This site on the cysteine-rich CPCC domain-containing protein from Actinomycetes poses a problem of mixed chemistry. Hydrophobic side chains lie among charged residues and exposed backbone, so a binder must cover greasy surface without leaving polar groups unpaired. The binder here was a nanobody, numbered sequentially along its chain, as was the target. All structures and changes in binding came from computation, not measurement.

Target sequence: MDTRRPCPCCGHLVFDIEDGWPGSFAICPICFWEDDPQQFRWPFMPRGANRVSLVEAQKNFQAFGACDQQGRRFTRPPAGDEPLDPDWRPIDPAEDFFEDWRSGSHRPWPVTPSVICWWLPGEPLRSRSRRCRTWW

Starting nanobody: QVQLQESGGGLVQPGGSLRLSCAASGSTISRKHLGWYRQAPGKQREPVAISAYNGITLYAEPVKGRFTISRDNAQNKVYLQMNSLKPEDTAVYYCWLKEPGSPYESWGQGTQVTVSS

## Round 1: positions 33 and 100

The predicted effect of H to E at position 33 (CDR1) with P to V at position 100 (CDR3) was a large drop in target engagement, so the starting design stayed. H33 had hydrogen-bonded to the target's E34 and F25 backbone and rested against I27, while P100 lay on F25. The variant could not be placed reliably. A glutamate might repel E34, but neither mutation was tested alone.

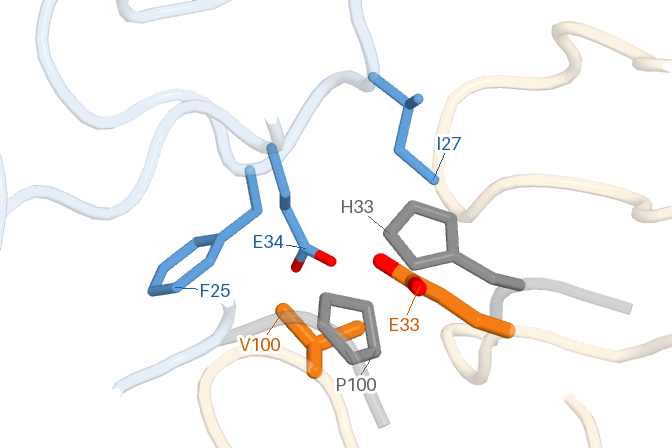
H33E and P100V beside F25, I27 and E34, with old side chains gray, new ones orange and target residues blue. Throughout, dashed lines are the polar contacts of just the one model drawn; the description keeps to bonds found in a majority of the models.

## Round 2: position 103

The variant with P to M at position 103 (CDR3) was predicted to outperform the starting design and became the best design so far. Proline had only grazed the target's G48. Methionine lay against R47 and formed a backbone hydrogen bond with G48. Its reach and its backbone NH, which proline lacks, may have outweighed the loss of binder E105's salt bridge to target R51.

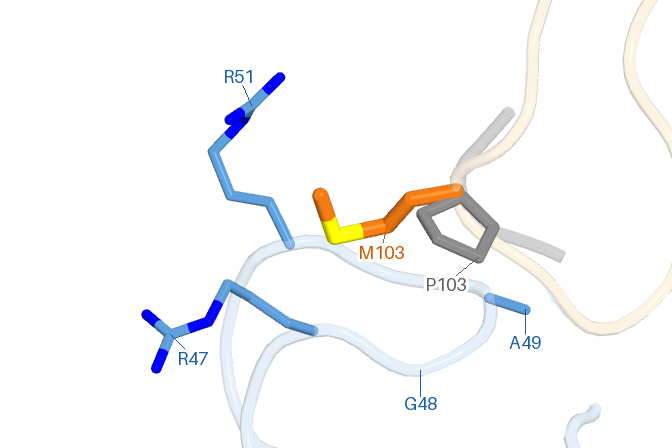
P103M with target residues R47, G48, A49 and R51.

## Round 3: position 54

With N to D at position 54 (CDR2), predicted binding was reduced, and the mutation was dropped. Asparagine had rested on the target's A26, which aspartate hardly reached. A negative charge near target D19 may also have been unfavorable.

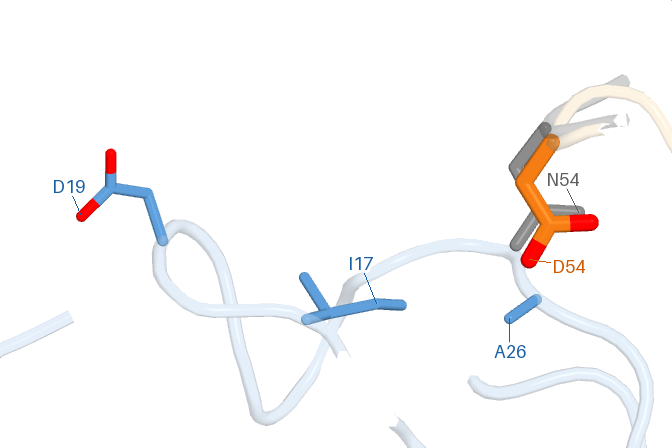
N54D with target residues I17, D19 and A26.

## Round 4: positions 56 and 103

Combining I to L at position 56 (CDR2) with M to P at position 103 lowered modelled engagement, and neither was kept. Leucine met the target's P29, where isoleucine had made no lasting contact. Proline, however, gave up the R47 packing and G48 hydrogen bond, a likely cost given round 2.

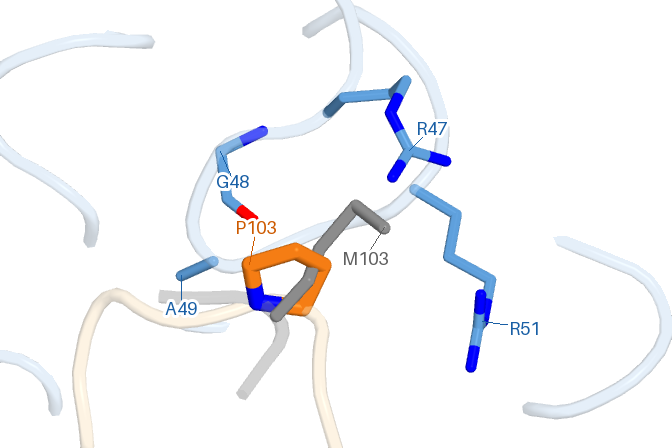
M103P with target residues R47, G48, A49 and R51.

## Round 5: positions 52 and 102

The variant with A to Q at position 52 (CDR2) and S to F at position 102 (CDR3) was predicted to surpass the best design so far and replaced it. Alanine had only brushed the target's I27, whereas glutamine lay against it and hydrogen-bonded to its backbone. Phenylalanine, like serine, merely skimmed G48 and A49. The contacts pointed toward glutamine, though the pair shared the credit.

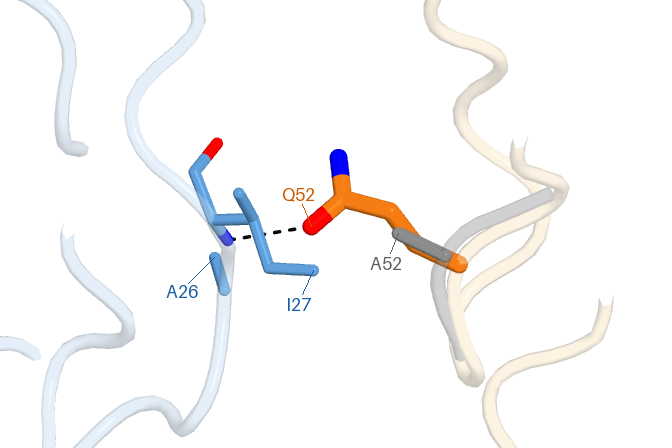
A52Q with target residues A26 and I27.

## Round 6: position 105

With E to M at position 105 (CDR3), computed binding was enhanced, and the mutation was carried forward. Glutamate had been left without a steady partner. Methionine settled against the target's F32 and F74, aromatic rings that suit a flexible nonpolar chain.

The surrounding contacts shifted too. Binder Y37 reached F74, Q52 reached A26, and R45 came near the like-charged R73. Binder E46 left R73, and I50 left both rings.

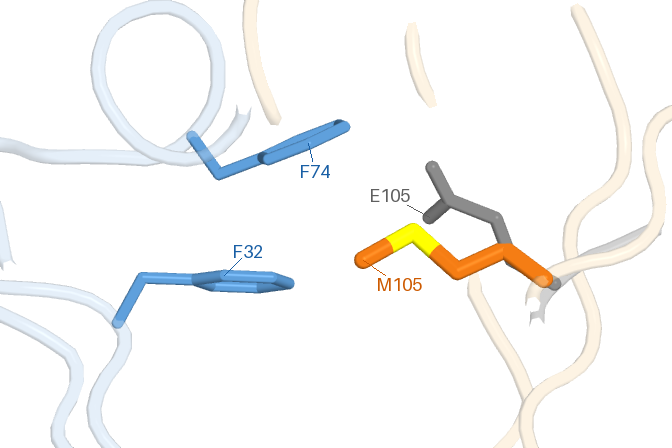
E105M with target residues F32 and F74, the old binder overlaid on the new pose.

## Round 7: position 101

Changing G to V at position 101 (CDR3) sharply reduced predicted engagement and was rejected. The glycine backbone had hydrogen-bonded to the target's E34 and the backbone of A49. With valine, no dependable pose emerged, suggesting that this close approach left little room for a side chain.

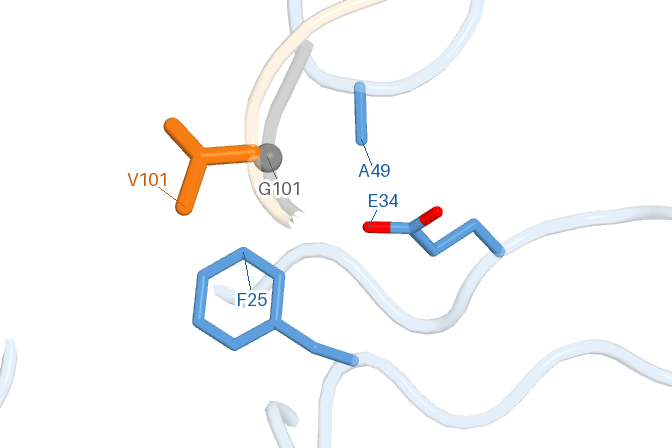
G101V with target residues F25, E34 and A49.

## Round 8: position 52

The variant with Q to M at position 52 was predicted to fall far short of the best design so far, so glutamine stayed. Methionine kept the contact with the target's A26 but lost the hydrogen bond to the I27 backbone. The side chains are similar in size, which suggested that the amide mattered.

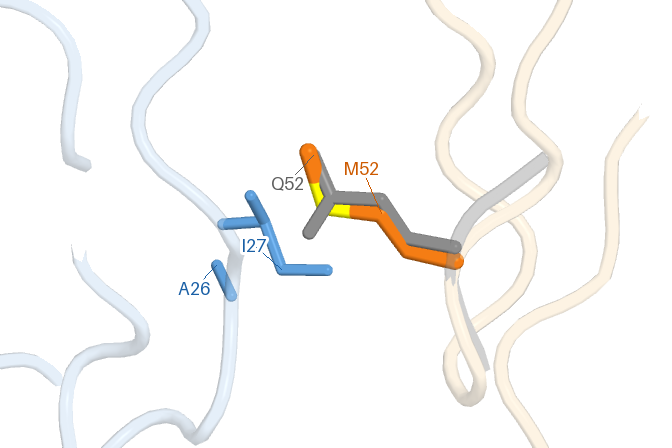
Q52M with target residues A26 and I27.

## Round 9: positions 103 and 105

With M to P at position 103 and M to D at position 105, modelled binding was greatly reduced, and both methionines were retained. M103 had by then spread across the target's R47, N50 and R51. Proline held only R51, through packing and a backbone hydrogen bond. Aspartate abandoned F32 and F74 and scarcely met R51, so its charge apparently bought little.

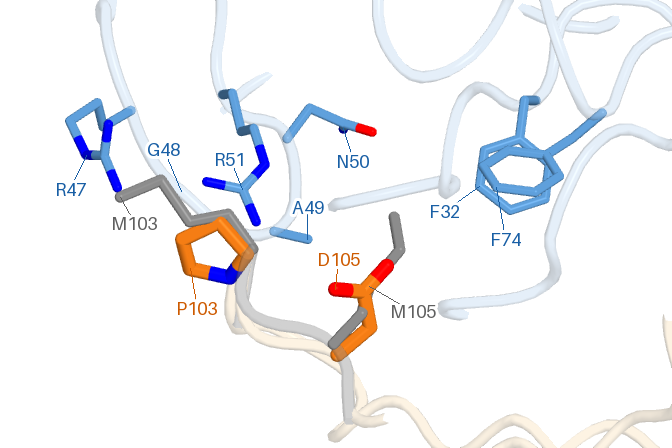
M103P and M105D with target residues F32, R47 through R51, and F74.

## Round 10: positions 52 and 53

The predicted effect of Q to W at position 52 with Y to F at position 53 (CDR2) was a steep loss of engagement, and both were discarded. Q52 had hydrogen-bonded to the target's I27 backbone, and Y53 to the S24 backbone while lying against S24 and F25. The variant had no trustworthy pose. Tryptophan may have been too bulky, but this round could not separate the mutations.

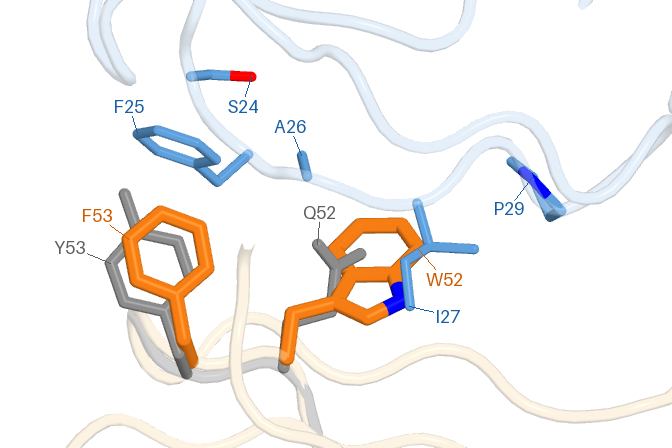
Q52W and Y53F near target S24, F25, A26, I27 and P29, the variant overlaid on the earlier pose.

## Round 11: positions 33 and 54

The variant with H to K at position 33 and N to D at position 54 was predicted to bind far worse than the best design so far and was set aside. H33 had bridged the target's F25, I27 and E34, while N54 only brushed D19. No reliable pose remained. Lysine could complement E34 yet might not reproduce the ring's fit, and aspartate had already been unfavorable alone.

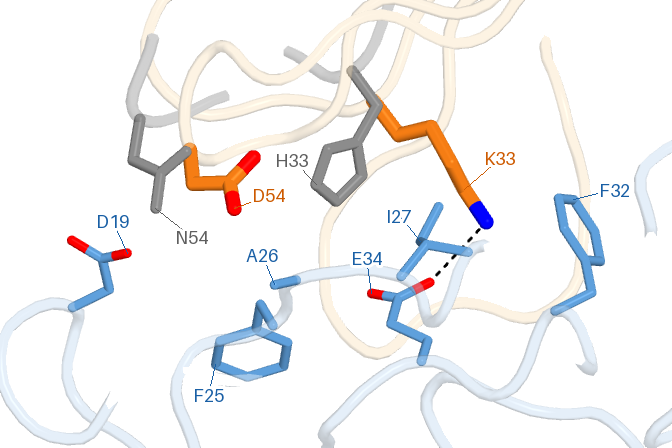
H33K and N54D with target residues D19, F25, A26, I27, F32 and E34.

## Round 12: positions 58 and 99

With L to P at position 58 (CDR2) and E to R at position 99 (CDR3), predicted binding was enhanced, and both were kept. Their own contacts did not explain this: position 58 still lay on the target's P29, and position 99 still only grazed E34. Elsewhere, binder P47 gained contact with R76, I50 with P29, and Q52 with I27. A subtle repositioning or a better charge match near E34 may have helped.

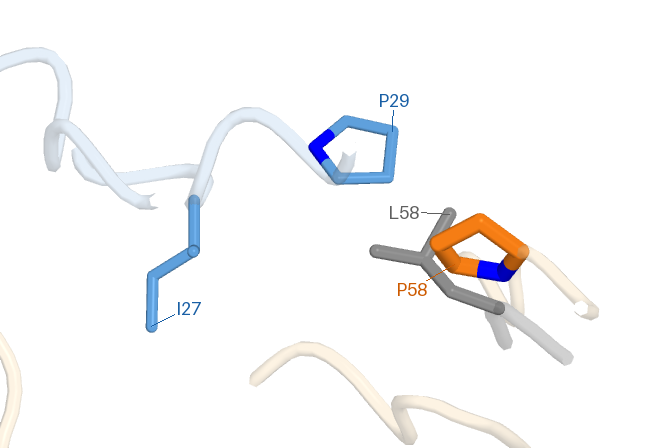
L58P with target residues I27 and P29.

## Round 13: positions 52 and 96

Pairing Q to L at position 52 with W to M at position 96 (CDR3) cut computed engagement severely, and neither was adopted. Leucine touched the target's A26 but lost I27 and its backbone hydrogen bond. Tryptophan had spanned I27, F32 and F74, whereas methionine found no steady contact. Binder W107 reached F74, but R45 lost its packing with R73, and P47 with F74 and T75. Either mutation could have driven the decline.

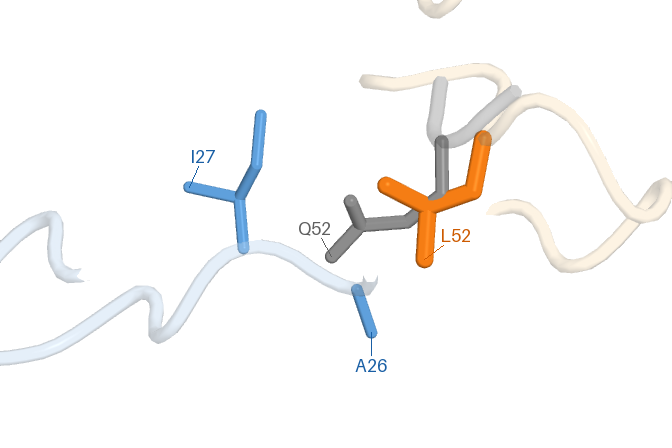
Q52L with target residues A26 and I27.

## Round 14: position 59

The variant with Y to S at position 59 (CDR2) was predicted to match the best design so far and was not carried forward. Tyrosine had hardly touched the target's R76. The serine backbone hydrogen-bonded to it, while binder I50 lost P29, perhaps an even trade.

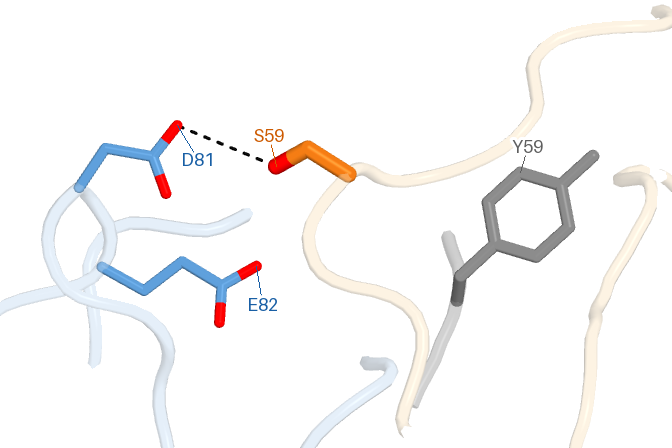
Y59S with target residues D81 and E82, the old binder overlaid on the new pose.

## Round 15: positions 56 and 102

With I to P at position 56 and F to S at position 102, modelled binding was reduced, so both were dropped. Position 56 lost a faint contact with the target's D19, and position 102 still skimmed G48 and A49. Binder I50 lost P29 and Y53 lost its S24 hydrogen bond, possibly because proline reshaped CDR2.

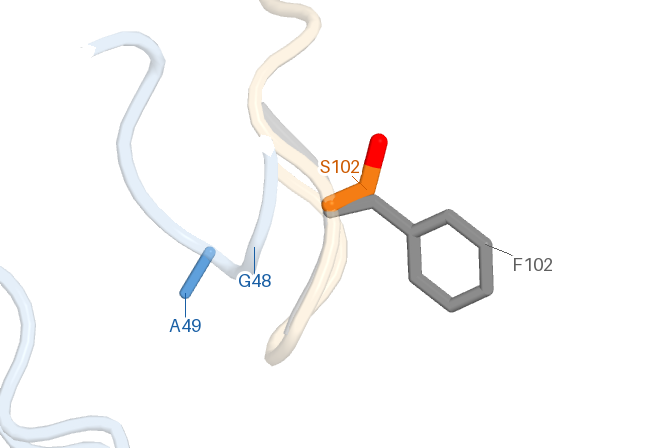
F102S with target residues G48 and A49.

## Round 16: position 101

Changing G to H at position 101 caused a large fall in predicted engagement, and glycine stayed. As with valine, the variant could not be placed with confidence. Glycine's backbone bonds to the target's E34 and A49 probably depended on its small size or conformational freedom.

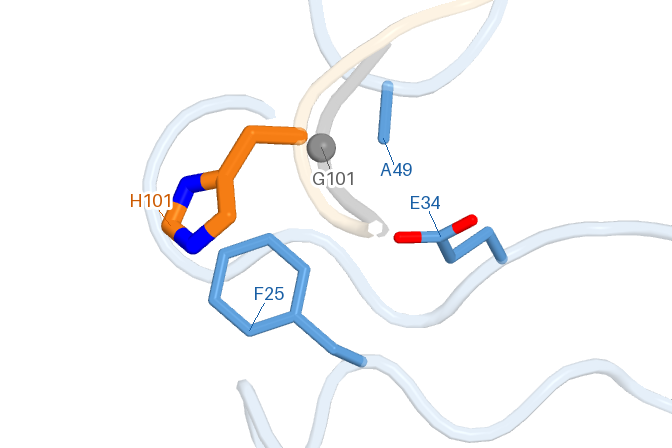
G101H with target residues F25, E34 and A49.

## Round 17: positions 53 and 102

The variant with Y to R at position 53 and F to S at position 102 was predicted to underperform the best design so far and was rejected. Arginine preserved the target contacts at S24 and F25, and serine remained peripheral. Binder Y59 gained a backbone hydrogen bond to R76, and E61 moved away from the like-charged D81. These contacts did not account for the decline.

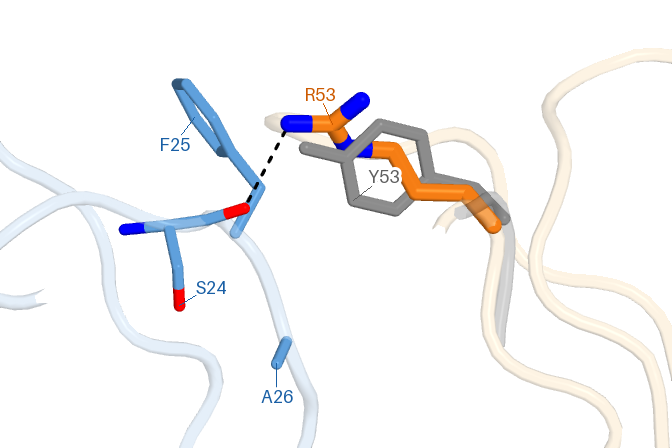
Y53R with target residues S24, F25 and A26.

## Round 18: position 53

With Y to F at position 53, predicted binding was maintained, and tyrosine was left in place. Phenylalanine still lay on the target's F25 but lost the hydrogen bond to the S24 backbone. The hydroxyl therefore seemed dispensable, making tryptophan the likelier cause of the loss in round 10.

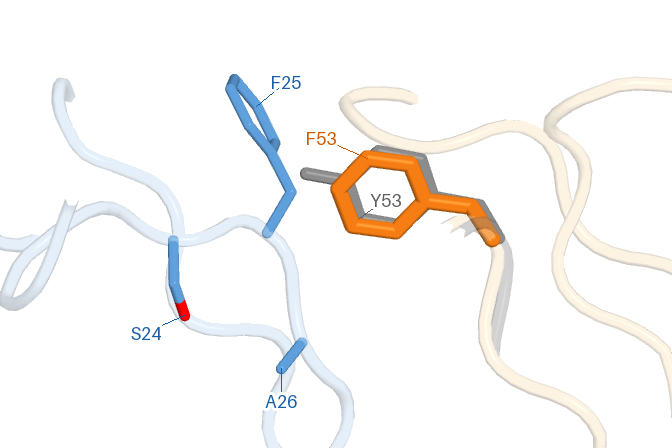
Y53F with target residues S24, F25 and A26.

## The overall best design

The round 12 design finished best, with a confidently modelled interface and predicted binding far better than at the start. It carried Q52, P58, R99, F102, M103 and M105.

Final sequence: QVQLQESGGGLVQPGGSLRLSCAASGSTISRKHLGWYRQAPGKQREPVAISQYNGITPYAEPVKGRFTISRDNAQNKVYLQMNSLKPEDTAVYYCWLKRPGFMYMSWGQGTQVTVSS

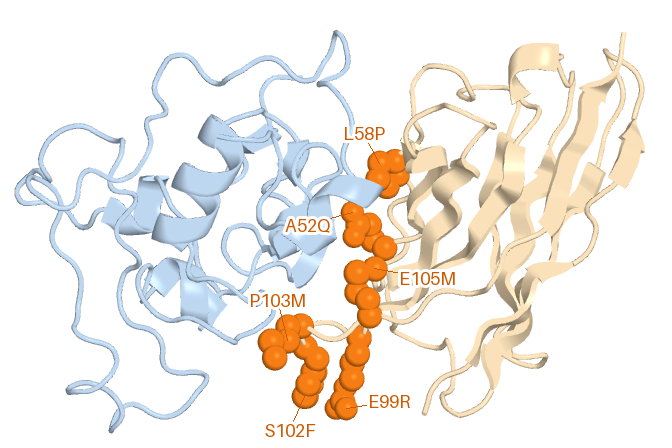
The final complex, with the target pale blue, the binder pale orange and the mutated side chains as orange spheres.

## What this target wants

The predictions favored nonpolar cover for the target's I27, F32 and F74, supplied by binder W96 and M105 with help from framework Y37 and P47. They also favored methionine at position 103, reaching along the target's R47 to R51 loop, and accepted either tyrosine or phenylalanine at position 53 against F25.

The favored polar contacts often addressed target backbone: binder Q52 bonded to I27, H33 to F25, and G101 and K98 to A49. K98 also formed a salt bridge with E34, though it was never varied.

The predictions argued against valine or histidine in place of G101, nonpolar replacements for Q52, proline at 103, aspartate at 54 and acidic residues at 105. Replacing H33 or W96, or returning F102 to serine, also fared poorly, but only alongside other mutations, so those preferences remained less certain.